Interface replacements in a minibinder against an MmcQ-like protein

The target was a bacterial MmcQ-like protein, or possibly one domain of it, with this sequence: MDFQQLRRYCLAKPGAIEDFPFGDDTHVIKVGGKMFALLTEKEQIPHISLKGEPEFSELLRAQYDAVKPGYHLNKRHWNTAEMDGSLPEEEVKGWIDLSYQLVVKGLKKAVRDELLM

Its site was built mostly from strands and loops, mixing hydrophobic side chains with polar and basic ones. The starting design was this 92-residue minibinder: GLTAKERQEIADKMIKKAVKELGPFAAMQFMSIADSDYPSPEARMDDAVKAAKKYGLTPKERRMFFEVTVLLAADDDNLPELEAAFEKAMKQ

The predicted pose of the binder on its target:
Amino acid sequence: MDFQQLRRYCLAKPGAIEDFPFGDDTHVIKVGGKMFALLTEKEQIPHISLKGEPEFSELLRAQYDAVKPGYHLNKRHWNTAEMDGSLPEEEVKGWIDLSYQLVVKGLKKAVRDELLM
Amino acid sequence: GLTAKERQEIADKMIKKAVKELGPFAAMQFMSIADSDYPSPEARMDDAVKAAKKYGLTPKERRMFFEVTVLLAADDDNLPELEAAFEKAMKQ
Repeated sequence: MDFQQLRRYCLAKPGAIEDFPFGDDTHVIKVGGKMFALLTEKEQIPHISLKGEPEFSELLRAQYDAVKPGYHLNKRHWNTAEMDGSLPEEEVKGWIDLSYQLVVKGLKKAVRDELLM
Repeated sequence: GLTAKERQEIADKMIKKAVKELGPFAAMQFMSIADSDYPSPEARMDDAVKAAKKYGLTPKERRMFFEVTVLLAADDDNLPELEAAFEKAMKQ
């Protein structure tokens, strides 16, 4: 997946919005005011940072060389995936889905109910 | 009390200020601490203290960023516990 494909996949999630709180080079994708994906591009290689359950995040880092602890993010919950061609596309989509679901699960009921309407 | 939307609007303004005064990487790491689930308010603020030390924050900068962390992480149910953890973290 290239940068725009990743970006479009993230933004297709219900209630997803794009923001640039840290500068124009970092695309922060939020739902209910909370981050679920950060997208950057370095030397034409996309990097996507995603939230996960801590144990799952560790498992991914052990399985894939291109998955590292989240760069400039808390390392407990966040991984950064380098989209260097070594990662299975369907797995990355699944990781985006899981990050989105985890963030939505943590939203207040009223905010979550608005998304599901 | 403030709604979640109102809290987010205030926090967004404070994040912009934090990026300007502390830099984007410090602000990004602290926002990720605020936005994530921790087993306790103390565990969250312990990570915030570690990040403050990593980026060499002054006491004034540390207070500003811990306030942003509280605003982003707070809700009506957790605010008293989170404020107590905040004050303890400021003494470290």

All structures and binding changes here were computed predictions, unconfirmed by measurement.

In the starting model, the binder's second helix lay against target F22, M35, L38, H72, L73 and W78. The end of that helix and the following loop met target K34, K51, N74, R76 and H77. Each variant was made from, and compared with, the best binder so far, called the reference.

The replacements A27->I and S32->E, both in the second helix, were predicted to impair binding severely. Binder A27 had rested against target F22, while binder S32 had nestled against target L73 and W78 and hydrogen-bonded with the backbone of target N74. The variant could not be placed reliably on the target. Both new side chains were larger, so crowding was plausible, but neither could be blamed alone.

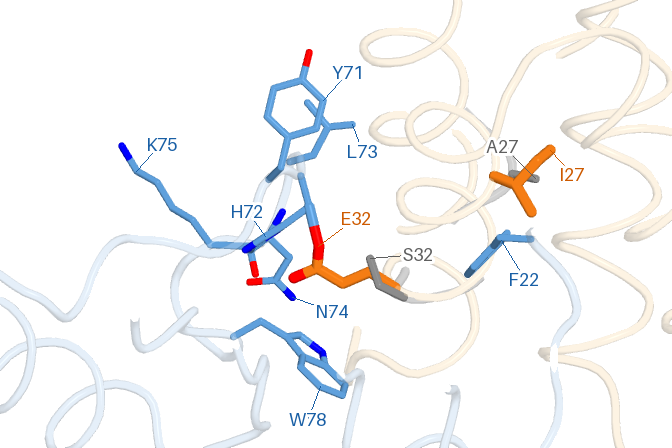
Binder S32->E and A27->I, with old side chains in gray, new ones in orange, and target residues including F22, L73, N74 and W78 in blue. Each close-up shows one of several predicted models, with close polar atoms joined by dashes; the text counts only contacts that most of the models share.

The predicted outcome of F25->T was a loss of binding. This second-helix position touched target H72 before and after, though threonine offers much less surface to a histidine ring. Further along, binder D37 gained a salt bridge to target K51 and binder Y38 a hydrogen bond to target N74, but binder S32 and S36 each lost a hydrogen bond to that asparagine, and S32 left target W78. The gains apparently did not cover the losses.

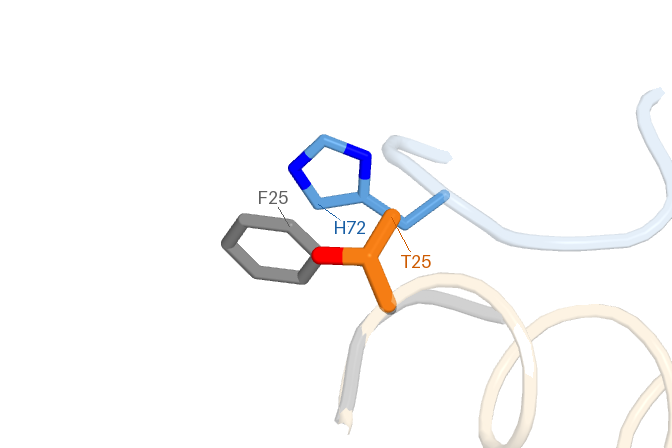
Binder F25->T beside target H72.

Binding was modelled for P24->L with S32->T, and the pair hurt it badly. Binder P24, early in the second helix, had leaned on target F22, and no trustworthy complex emerged to show new contacts. Threonine kept serine's hydroxyl, but its extra methyl may have fitted poorly beside target L73 and W78. Losing the proline could equally have mattered.

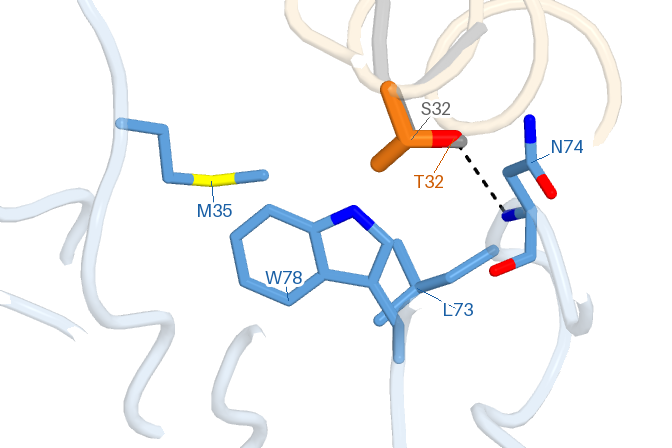
Binder S32->T with target M35, L73, N74 and W78.

With D35->Y and D37->W, predicted engagement with the target faded sharply. Binder D35, at the end of the second helix, had formed a salt bridge with target K34 and hydrogen bonds with target M35 and K51. In the loop, the backbone of binder D37 had bonded to target H77. The variant had no dependable bound arrangement, perhaps because two bulky aromatics had replaced two acids beside a basic surface.

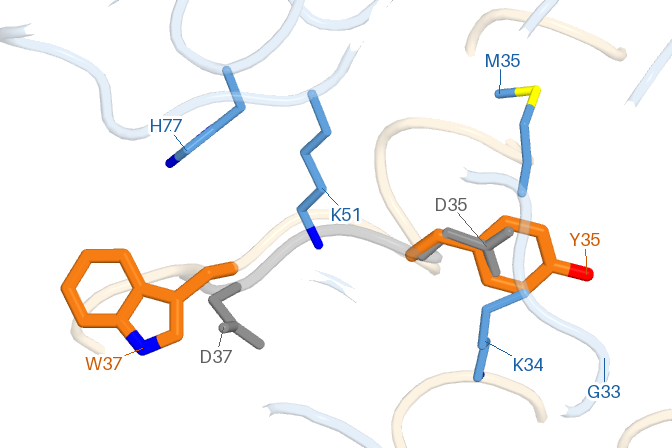
Binder D35->Y and D37->W with target G33, K34, M35, K51 and H77.

For P24->Y with S32->I, predicted affinity went far down, and the binder's placement became uncertain. Tyrosine put a large ring where proline had met target F22. Isoleucine removed the hydroxyl near target N74 and added branched bulk beside target L73 and W78. Either could have disrupted the fit.

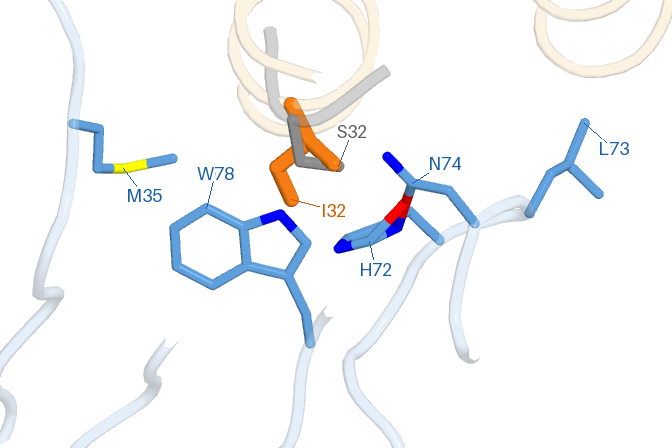
Binder S32->I with target M35, H72, L73, N74 and W78.

Q8->Y with M28->W was predicted to impair binding greatly. Binder Q8, in the first helix, had only grazed target G33, whereas binder M28 had reached among target F22, L38, H72 and L73. That made an oversized tryptophan the likelier cause, although the replacements were not separated and there was no credible complex to inspect.

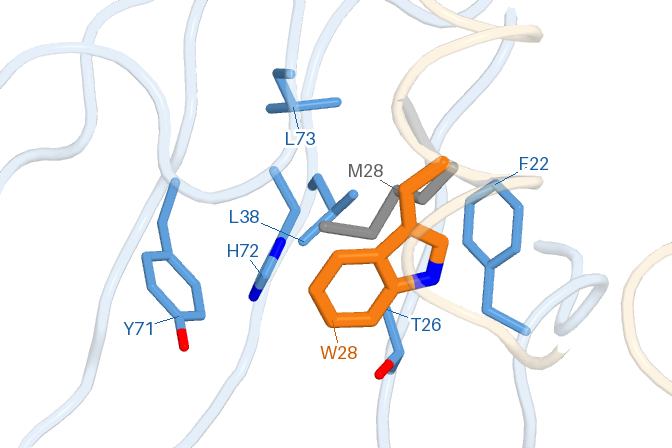
Binder M28->W among target residues including F22, L38, H72 and L73.

The computed outcome of F25->L with P39->R was a large loss of binding, with no well-defined complex. Leucine removed the aromatic ring that had met target H72. Binder P39 had just brushed target R76, so arginine there may have brought like charges together or loosened the binder's backbone.

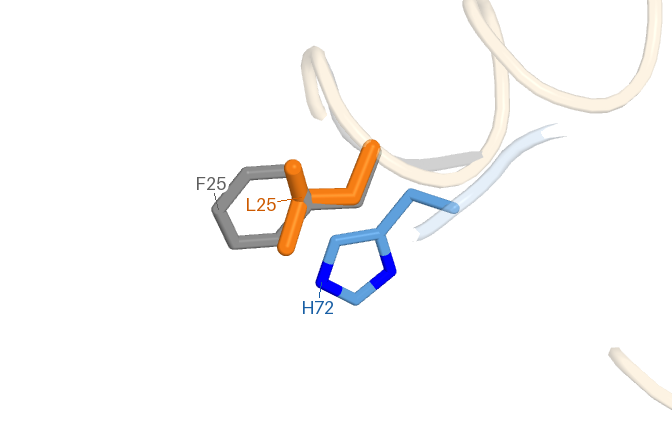
Binder F25->L next to target H72.

Binding was computed for M28->V alone, which hurt it greatly and left the binder without a convincing position. Valine is hydrophobic too, but short, branched and less comfortable in a helix. It presumably could not reach between target F22, L38, H72 and L73 as flexible methionine had. The starting design remained the reference.

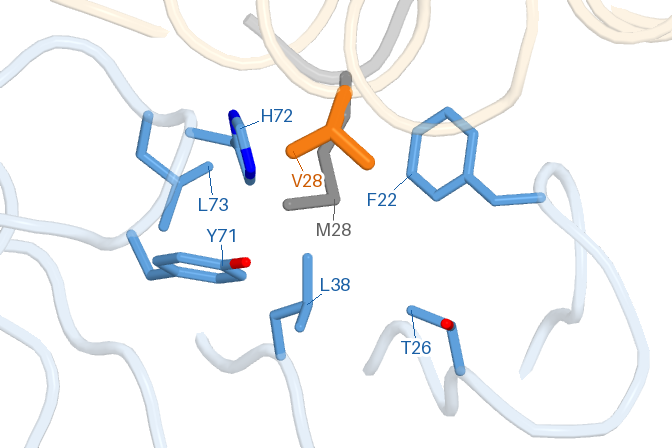
Binder M28->V with target F22, T26, L38, Y71, H72 and L73.

The M31->A variant's predicted engagement with the target strengthened, and it became the reference. In the second helix, methionine had touched target F22 and M35, while alanine kept only F22. The contacts did not explain the gain, though relief of crowding or alanine's preference for helices might have contributed.

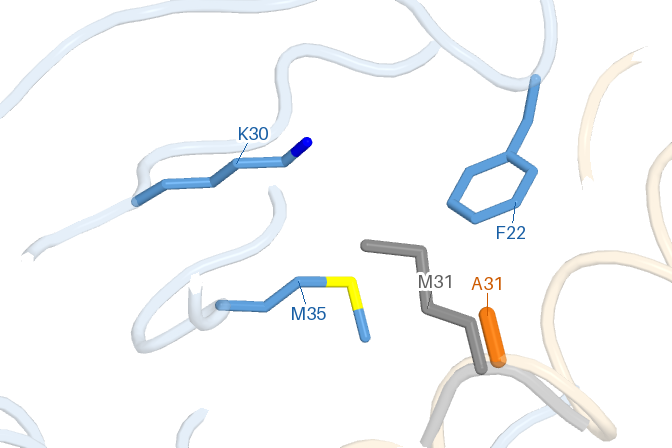
Binder M31->A with target F22, K30 and M35.

For M28->F with D47->E, expected affinity dropped steeply, and no reliable complex was found. A rigid ring may have suited the space between target F22 and L73 less well than methionine. Binder D47, in the third helix, had formed a salt bridge with target R76, and the longer glutamate might have spoiled that geometry despite keeping the charge.

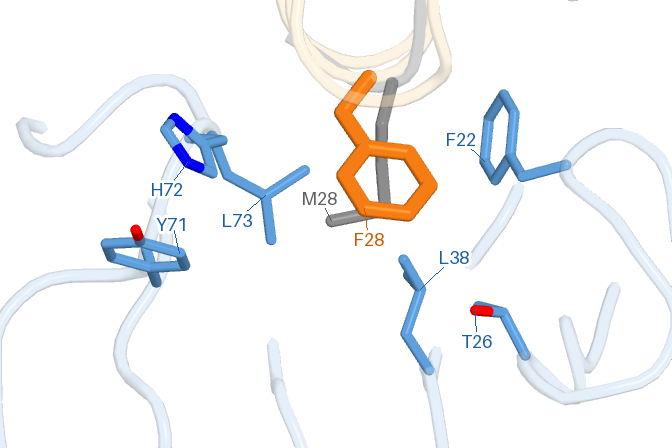
Binder M28->F among target residues including F22, L38, H72 and L73.

Q8->H with S36->A was predicted to weaken binding a great deal. Binder position 8 still only skimmed target G33. In the loop, alanine stayed against target H77 but lost serine's hydrogen bonds to target N74 and W78. Binder S32 also lost a backbone hydrogen bond to target N74, and binder D47 its bridge to target R76, although binder Q29 gained a bond to the backbone of target L73. The missing hydroxyl seemed the likelier cause, without being isolated.

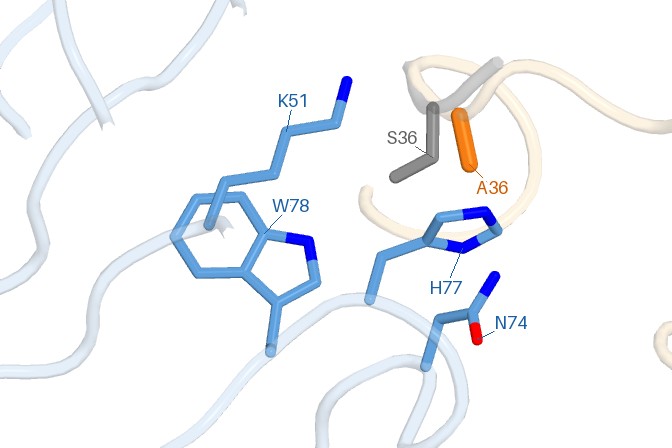
Binder S36->A with target K51, N74, H77 and W78.

The modelled outcome of F25->Y with A27->I was a heavy loss of binding. The original residues had touched target H72 and F22, respectively, and the variant's placement was too uncertain to assign contacts. A27->I had now appeared in two poorly performing pairs, suggesting limited room beside target F22, but tyrosine's added hydroxyl could not be ruled out.

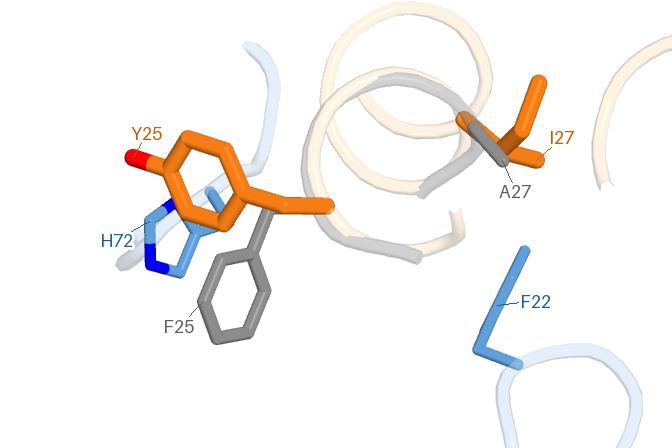
Binder F25->Y and A27->I, overlaid on the earlier design's pose, with target F22 and H72.

Binding was evaluated for D35->Q with Y55->E, which helped in the prediction, and both joined A31 in the reference. Glutamine kept aspartate's contacts with target K34, M35 and K51, including the hydrogen bond to the M35 backbone, so a negative charge appeared dispensable there. In the third helix, glutamate hydrogen-bonded to target H72, which tyrosine had hardly reached. Binder S32 and D47 gained contacts with target N74, though S32 lost its backbone bond there, and binder M28 and S36 lost contacts with target L38 and W78, respectively. The new histidine bond was a plausible benefit, but the credit belonged to the pair.

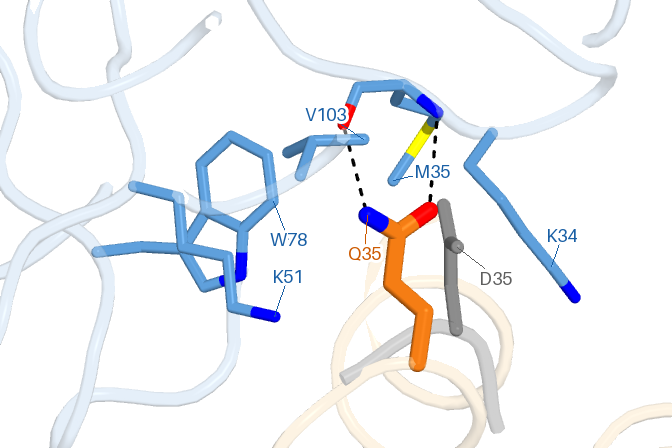
Binder D35->Q with target K34, M35, K51, W78 and V103.

The Q29->E variant's modelled engagement with the target weakened. This second-helix position kept its backbone-to-backbone hydrogen bond with target H72 but stopped packing against target H72 and L73. Elsewhere, binder D37 gained a salt bridge to target K51, while binder S32 and S36 lost contacts with target N74, among other shifts. A charged carboxylate may have preferred solvent where the neutral amide had lain against the target.

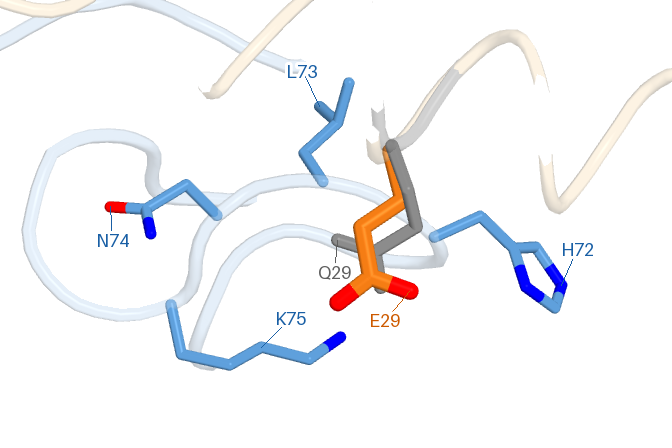
Binder Q29->E with target H72, L73, N74 and K75.

For A31->G with D47->V, computed affinity fell a long way, with no clear bound position. In the current reference, binder A31 had touched target F22 and M35, and binder D47 had hydrogen-bonded to target N74. Glycine removed the methyl and may have destabilized the helix, while valine's side chain could not supply the polar contact.

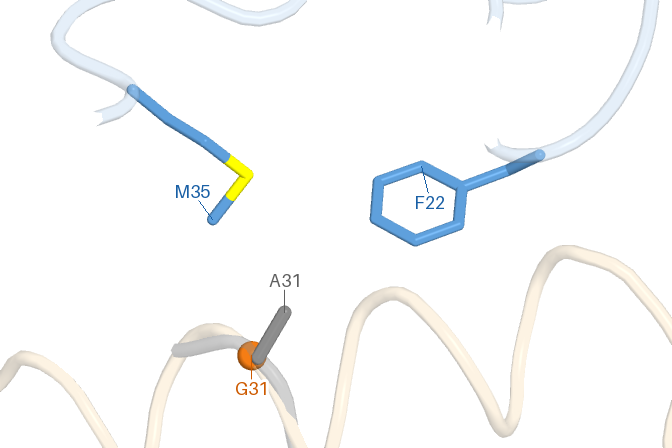
Binder A31->G, overlaid on the earlier design's pose, with target F22 and M35.

A27->P with S36->D was predicted to improve binding, and both were kept. Proline stayed against target F22, near the start of the helix, where it is more easily tolerated. Aspartate retained serine's contacts with target N74 and H77 and added a hydrogen bond to target W78 and a salt bridge to target K51. Binder D37 also paired with that lysine, although binder M28 lost packing against target H72, and binder Q29 against target H72 and L73. Better charge matching was a reasonable explanation, but neither replacement was tried alone.

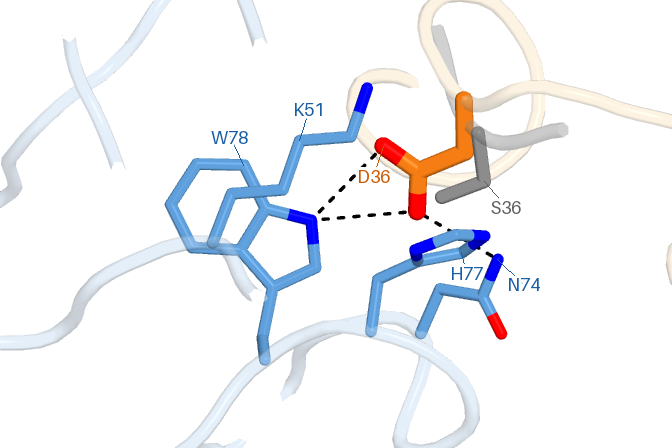
Binder S36->D with target K51, N74, H77 and W78.

That variant was the best overall, carrying A27->P, M31->A, D35->Q, S36->D and Y55->E. It was predicted to bind far better than the start, with a confidently modelled interface. Its sequence was: GLTAKERQEIADKMIKKAVKELGPFAPMQFASIAQDDYPSPEARMDDAVKAAKKEGLTPKERRMFFEVTVLLAADDDNLPELEAAFEKAMKQ

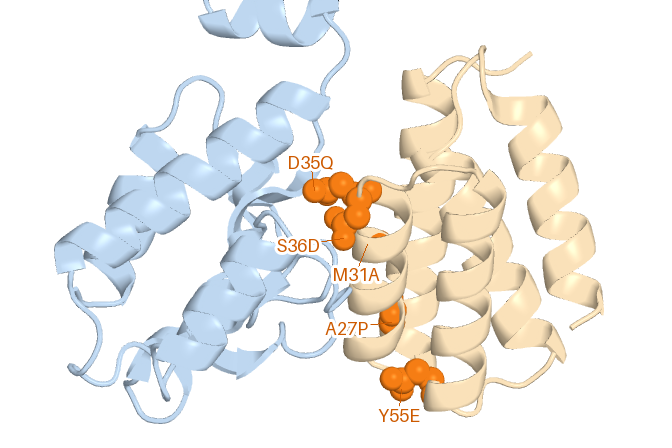
The whole final complex, with the target in pale blue, the binder in pale orange, and side chains that differ from the start as orange spheres.

Overall, the predictions favored a close-fitting hydrophobic face around target F22, supplied by binder I15, V19, P24, P27, M28 and A31. Alanine was preferred to methionine at binder position 31, while position 28 did best with flexible methionine. Along target H72 to N74, they favored phenylalanine at binder position 25, neutral glutamine at 29 and a small serine at 32, although that serine was only ever replaced in pairs.

At the polar end, the models favored a hydrogen-bonding side chain at binder position 35 for the target M35 backbone, acids at binder positions 36 and 37 for target K51, and binder D47 for target R76. Binder E55 arrived in a beneficial pair, but its hydrogen bond was not among the final contacts. The clearest things to avoid in the binder were valine at 28, threonine at 25 and glutamate at 29. On the weaker evidence of paired replacements, the predictions also disfavored aromatics at 28, 35 and 37, bulky residues at 24 and 27, anything larger than serine at 32, glycine at 31, and alanine at 36.